A tyrosine on a loop marks one side of this site on the Xenorhabdus adhesin, near a helix and a strand whose backbone is open to pairing. Our binder is a 74-residue minibinder. Every structure and binding effect described here comes from computation, and none from measurement.

Target sequence: MKYILSLLMVGMLFFSGQSMSSTTCNSGNTPTGVVKSYGLDSSGRYTQIHFTANDGADFPQLTNKTYPINTDSGKAIDKIVMLAYISGNKITIYCQGGNQFASVKINH

Starting binder: MKVTLIIAYIDGEPDSVDSDIYSLETVKKRAKKFLEEEKKRQPKAELRFEFEDENGDKYVYYLENGEIVLEKLN

The two are predicted to dock like this:
């Protein structure tokens, strides 16, 4: 409704990324945004977040599958996204494709 | 050398993790930028710029008398 015909007309110019806002974290993309939820994936080994970029792109299930939480790098990434979730600070995610990331920076 | 992992810390807290392949020259430029900019922003902060090469060896860049210095961790 709110994205109905008029937003779809303008959104066709901006929202050829509407499908871009739905799930894909393509390699080379570096969106900045907020952590909407924080936790671990179903295995309990990998940090997983719901992330919404400033441009409205939504990534309901971004997962750090490169570094499990029991590694130094995995712990660092997990702490960064947890702090961003708690504080409301934005993060920059470095996409790896397939709803994955392994690089992150907290913005202050 | 090929660098595969960079972790920057402010007062012992991770600030960024960068998992990609970089030349040492690129890493040195990033380290210098981080150390100088954050020192201006937070003069009392303890800053640590740590990186790992393709063999798993760990290194730190730090500032000493305004100059960037490389130290291998073992």

The binder's second strand pairs with the target's strand, while binder Glu13 and Lys58 form salt bridges with target Lys79 and Asp72. We compare each mutant with the current lead, initially this starting design.

Begin with Asp15Leu. Binder Asp15, on the second strand, forms a salt bridge with target Lys105, a hydrogen bond to His108 and a backbone pairing with Ile106. The way I read the prediction, Asp15Leu is a large loss for binding. No reliable pose emerges, probably because leucine cannot replace either polar side-chain interaction.

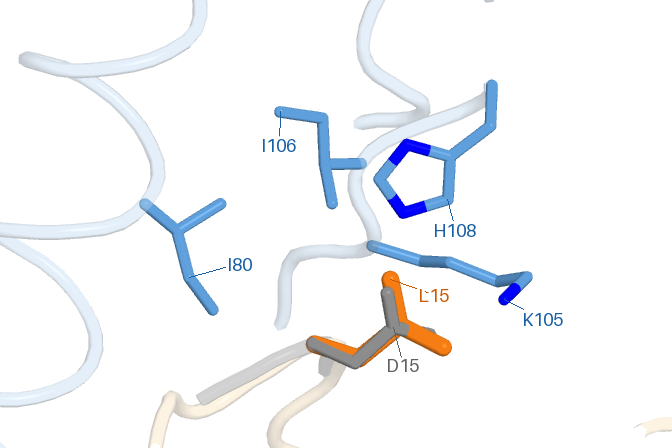
Asp15Leu overlaid on the earlier pose, with the old side chain gray, the new one orange, and target Ile80, Lys105, Ile106 and His108 blue. These views use one predicted model apiece and draw its polar contacts as dashes; the text counts only contacts that most of the models share.

Asp15Ala trims the same aspartate to a methyl group. Against the target, this mutant shows a large loss in predicted affinity. Its placement is again uncertain. Since small and large nonpolar residues both fare badly, the missing carboxylate is a likelier cause than crowding.

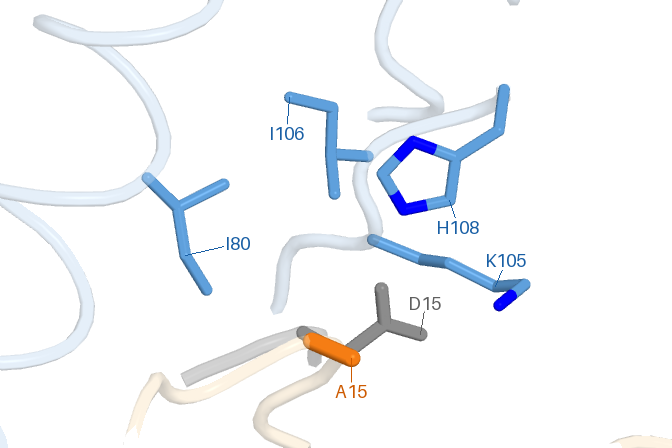
Asp15Ala overlaid on the earlier pose, near target Lys105, Ile106 and His108.

Now pair Val17Phe with Ser19Thr. Binder Val17 rests against target Ala76 and Ile77 and pairs with the Val104 backbone. Binder Ser19, in the following loop, touches target Ala102 and hydrogen-bonds to Tyr67 and Ser103. The thing to know is that this pair weakens the modelled interaction. With two changes and no trustworthy pose, we cannot assign the blame.

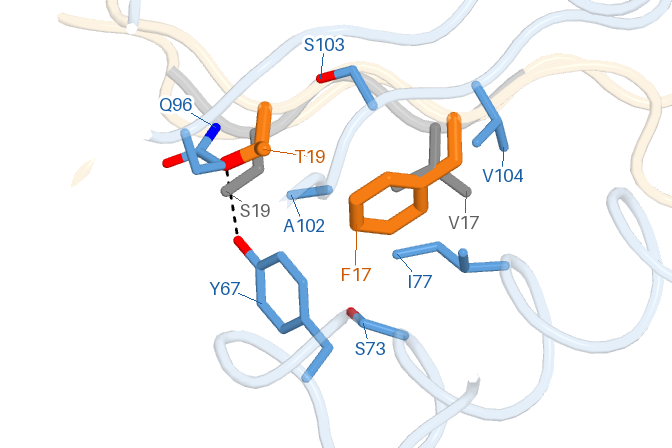
Val17Phe and Ser19Thr with target Tyr67, Ile77, Ser103 and Val104.

Asp18Glu, also combined with Ser19Thr, lengthens a binder residue that only grazes target Ser103. I read this as a predicted loss for binding. The model cannot place the mutant with confidence. Threonine is a suspect, being common to two losses, but neither isolates it.

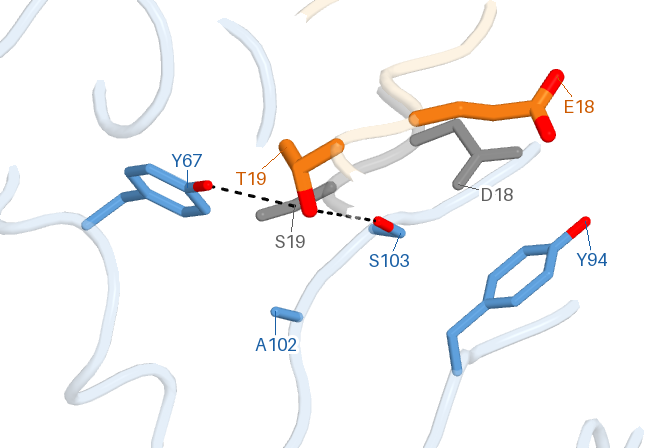
Asp18Glu and Ser19Thr beside target Tyr67, Tyr94, Ala102 and Ser103.

At those same positions, Asp18Asn and Ser19Arg remove a negative charge and add a positive one. The result is a steep fall in computed affinity. There is no dependable pose, though arginine may be too long for the serine's niche.

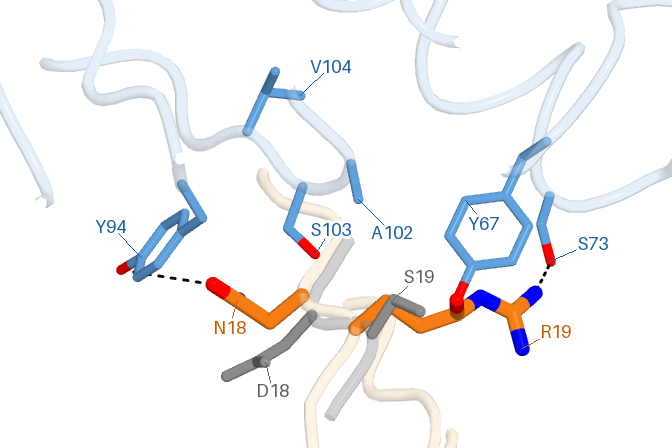
Asp18Asn and Ser19Arg among target Tyr67, Tyr94, Ala102 and Ser103.

Turn to the binder's first strand, where Leu5Val shortens a side chain lying against target Tyr67 and Ser73. Note that it greatly strengthens the predicted interaction, and this mutant becomes the current lead. Val5 keeps the Tyr67 contact, while binder Ile7 now meets Ser73. Valine suits β-strands, and its smaller size may let the sheet settle better against the target.

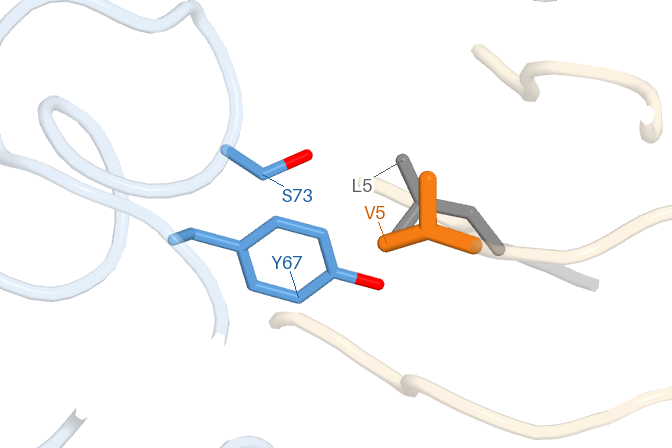
Leu5Val next to target Tyr67 and Ser73.

From this lead, Val5Phe and Ser19Thr alter two binder residues that touch target Tyr67. As I see it, they are a large predicted loss for binding. No convincing pose results. Added bulk around the tyrosine is a plausible cause, but either mutation could be responsible.

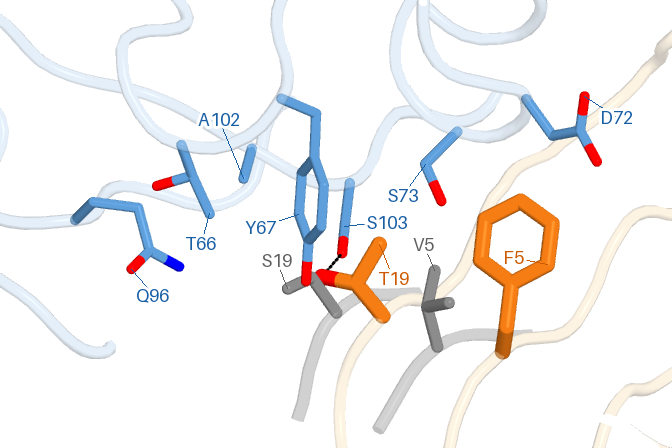
Val5Phe and Ser19Thr with target Tyr67, Ser73 and Ser103.

Next come Pro14Glu and Ser19Ile. Binder Pro14 nestles against Ala76, Lys79 and Ile80 on the target helix, and Ser19 bonds to target Tyr67. This mutant shows a large loss in predicted affinity. The binder adopts a different pose, where Glu14 has no stable partner and Ile19 merely brushes target Leu83, Ile86 and Ser87. Changing both ends of the pairing strand probably undermines the original fit.

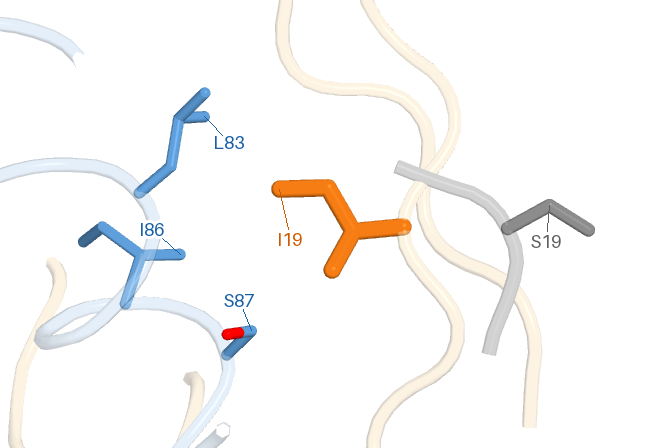
Ser19Ile, with the old binder overlaid on the new pose, near target Leu83, Ile86 and Ser87.

Val17Trp puts the largest side chain where valine meets target Ala76 and Ile77. The point to remember is that it greatly weakens the modelled interaction. The binder's position becomes uncertain, perhaps because the double ring cannot fit while the backbones stay paired.

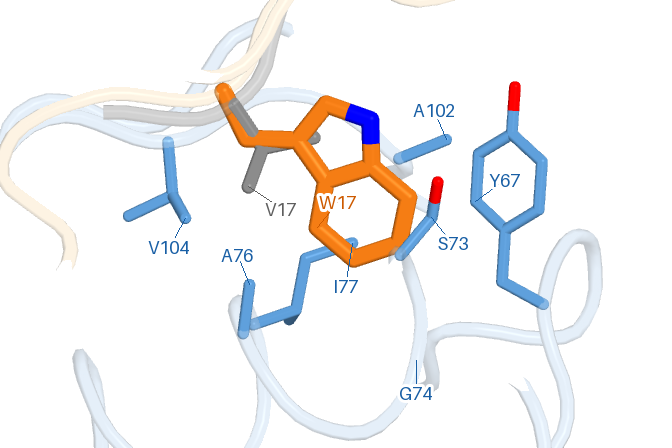
Val17Trp overlaid on the earlier pose, among target Tyr67, Ser73, Ala76, Ile77 and Val104.

Ile7Tyr and Pro14Phe bring two aromatic rings to the target helix, where binder Ile7 touches Ser73 and Ala76 and Pro14 covers Ala76, Lys79 and Ile80. To my eye, the prediction is a heavy loss for binding. Without a firm pose, we can only suspect that the helix leaves too little room.

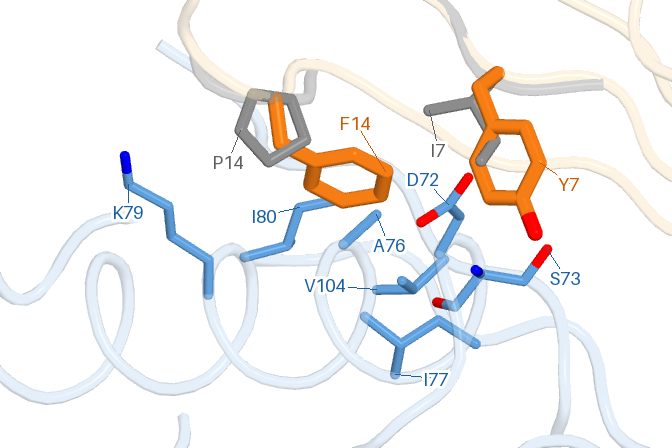
Ile7Tyr and Pro14Phe overlaid on the earlier pose, facing target Ser73, Ala76, Lys79 and Ile80.

Now take Ser19Thr alone, adding one methyl group beside target Tyr67 and Ala102. Computed affinity drops sharply. Thr19 still touches Tyr67 and bonds to target Ser103, but the Tyr67 hydrogen bond and the Ala102 contact disappear, and binder Ile7 leaves target Ser73. The branch seems to shift the binder, which may also have contributed to the earlier losses involving threonine.

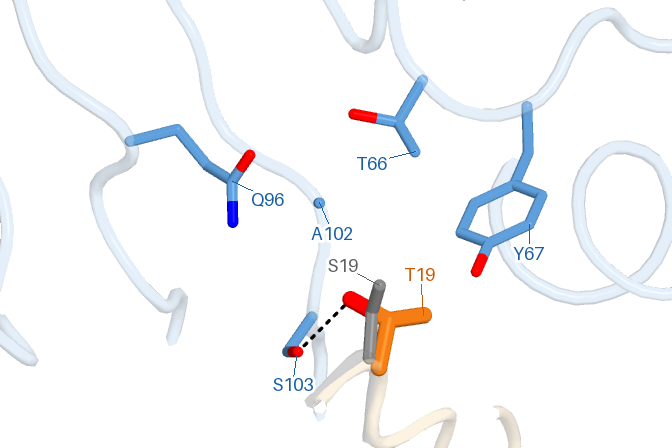
Ser19Thr beside target Tyr67, Ala102 and Ser103.

Asp15Leu with Val17Ala changes the two binder residues that pair with the backbone of target Ile106 and Val104. The thing to know is that this greatly weakens the predicted interaction. No clear pose is found. Asp15Leu was already damaging by itself, so we learn little about the alanine.

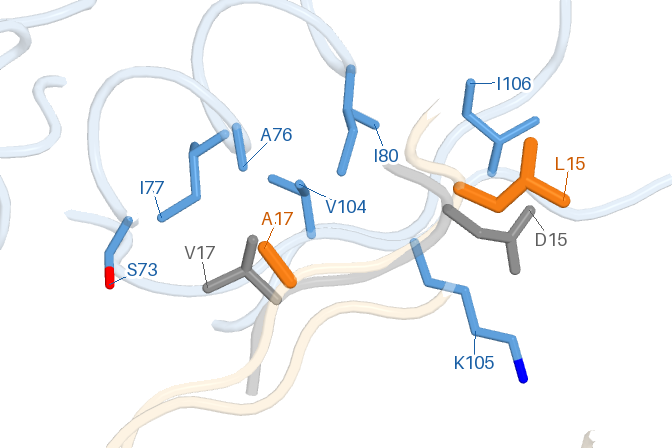
Asp15Leu and Val17Ala with target Ile77, Val104, Lys105 and Ile106.

Glu52Arg reverses a charge on the binder's third strand, at a residue that just skims target Ser73. I take this as a predicted loss for binding. Arg52 does lie against target Asp72 and form a salt bridge with it, so the contacts do not explain the result. An extra salt bridge is no guarantee of improvement.

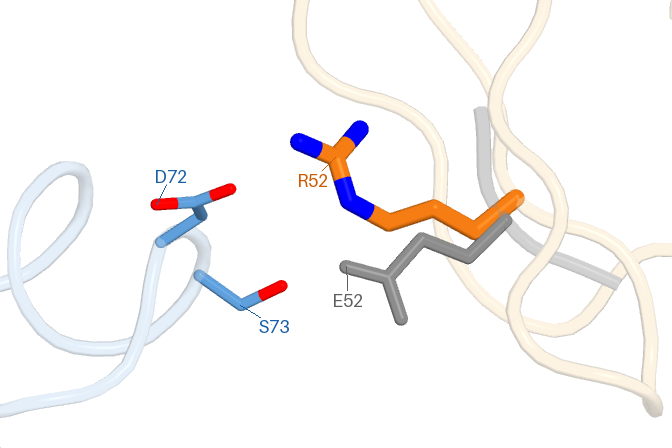
Glu52Arg near target Asp72 and Ser73.

Val17Ala by itself removes two methyl groups from the contact with target Ala76 and Ile77. Against the target, it gives a large loss in expected affinity. The pose is unresolved, and alanine is probably too small to fill the space between the target's helix and strand.

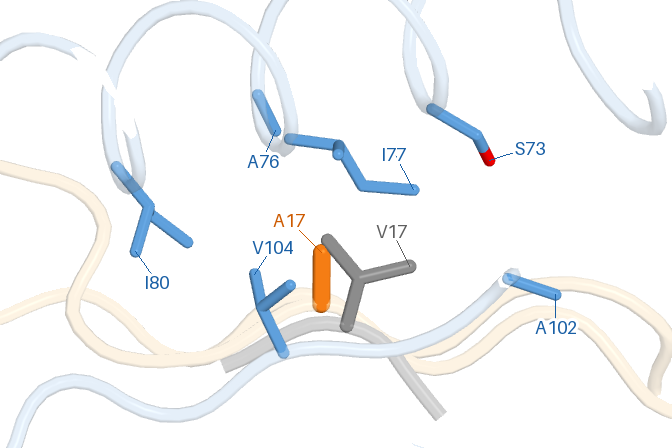
Val17Ala facing target Ala76, Ile77 and Val104.

Glu13Thr replaces a second-strand residue that, in the current lead, makes only glancing contact with target Lys79 and Leu83. Notice that it greatly weakens the modelled interaction, leaving no credible pose. Such light contacts hardly account for this, although the starting design's salt bridge suggests that attraction to Lys79 matters.

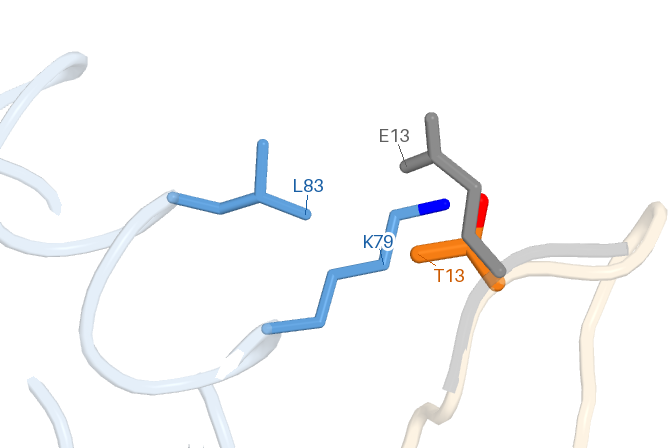
Glu13Thr overlaid on the earlier pose, beside target Lys79 and Leu83.

Ile7Asn and Pro14Ile revisit the two binder residues that share target Ala76. The way I see it, this is a major predicted loss for binding. The complex is poorly defined. A polar group at a packing position could be the cause, as could the loss of proline's rigid ring.

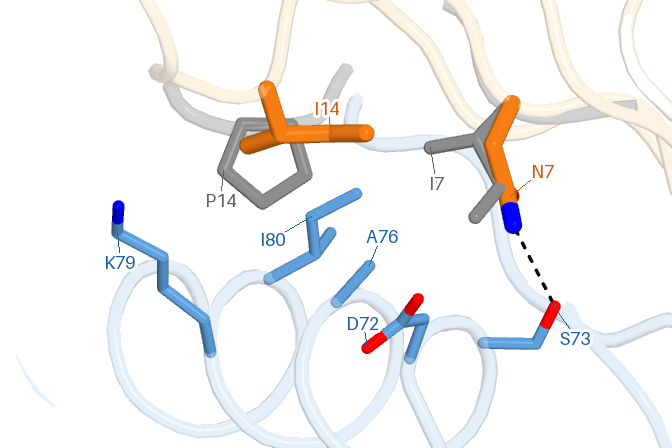
Ile7Asn and Pro14Ile against target Ser73, Ala76, Lys79 and Ile80.

Consider Val17Phe with Asp20Arg. Val17 sits on target Ala76 and Ile77, whereas binder loop residue Asp20 has no lasting contact. This mutant shows a gain in predicted affinity and becomes the current lead, retaining Val5. Phe17 spans target Tyr67, Ser73 and Ile77 and keeps the Val104 pairing, while Arg20 lies against target Tyr94.

The neighbors adjust too. Binder Asp18 settles on target Ser103, and binder Ile7 leaves target Ser73. Binder Ser19 trades its Tyr67 hydrogen bond and its packing against Ala102 for hydrogen bonds to the Ala102 backbone. Fuller packing by phenylalanine and arginine's liking for aromatic rings may both help, but we cannot credit either mutation alone.

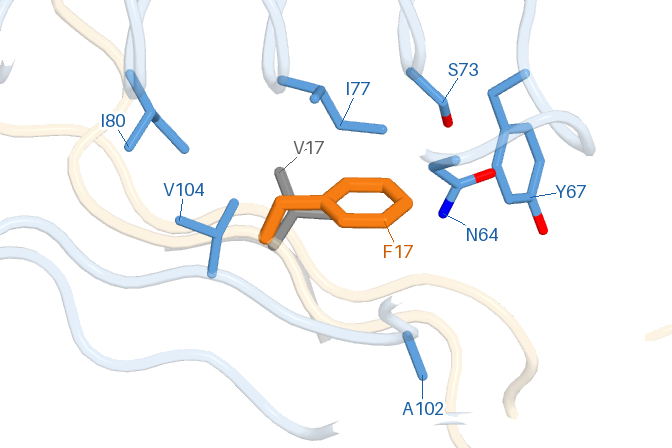
Val17Phe among target Tyr67, Ser73, Ile77 and Val104.

Phe17Ile swaps the ring touching target Tyr67, Ser73 and Ile77 for a branched aliphatic chain. What matters here is that it greatly weakens the predicted interaction. Ile17 keeps Ser73, Ile77 and the Val104 pairing but misses Tyr67. Binder Ser19 gains other contacts yet loses its backbone pairing with target Ala102, and binder Asp18 comes off target Ser103. In this setting, the ring's reach appears to support the adjoining strand contacts.

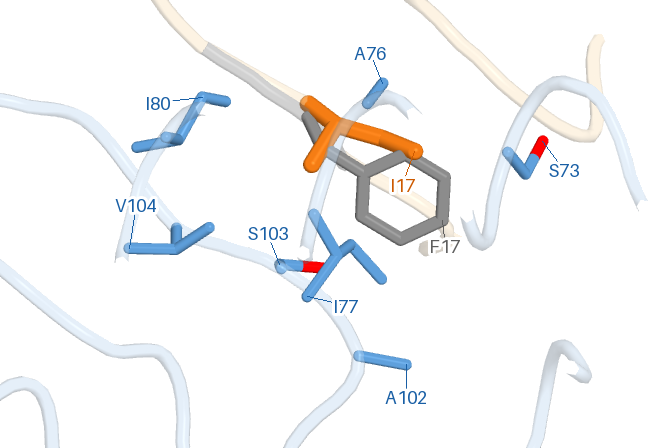
Phe17Ile with target Ser73, Ile77, Ala102 and Val104.

The best design overall therefore carries Leu5Val, Val17Phe and Asp20Arg. It is predicted to bind far better than the start, with a confidently modelled interface.

Final binder: MKVTVIIAYIDGEPDSFDSRIYSLETVKKRAKKFLEEEKKRQPKAELRFEFEDENGDKYVYYLENGEIVLEKLN

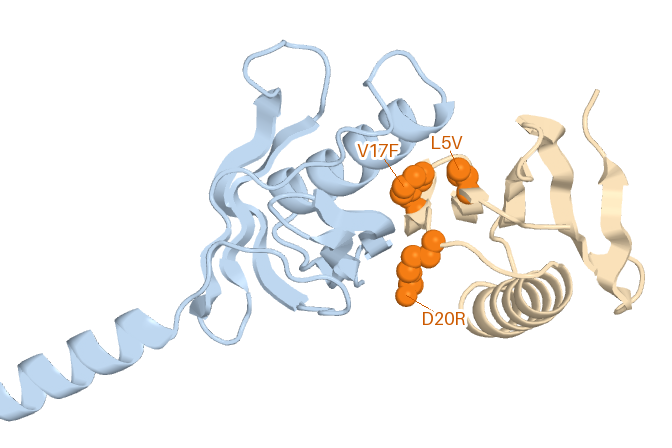
The whole final complex, with the target pale blue, the binder pale orange and the side chains that differ from the start as orange spheres.

What does this target want? The predictions favor a binder that extends its sheet, with binder positions 15, 17 and 19 pairing with the backbone of target Ile106, Val104 and Ala102. They favor aspartate at 15, facing target Lys105 and His108, and a small, unbranched serine at 19. Position 17 calls for a well-sized hydrophobic group. Phenylalanine reaching target Tyr67 does best, at least alongside an arginine at 20 that meets target Tyr94.

Around that strand, the predictions favor a compact valine at binder position 5, with Ile7 and Pro14 kept against the target helix, although those two are only ever changed in double mutants. Binder Glu13 and Lys58 supply complementary charges for target Lys79 and Asp72.

They argue against nonpolar replacements at binder position 15, alanine, isoleucine or tryptophan at 17, threonine at 13 or 19, and arginine at 52. On this surface, a new side-chain contact seems most useful when it preserves the backbone pairing and the close fit around it.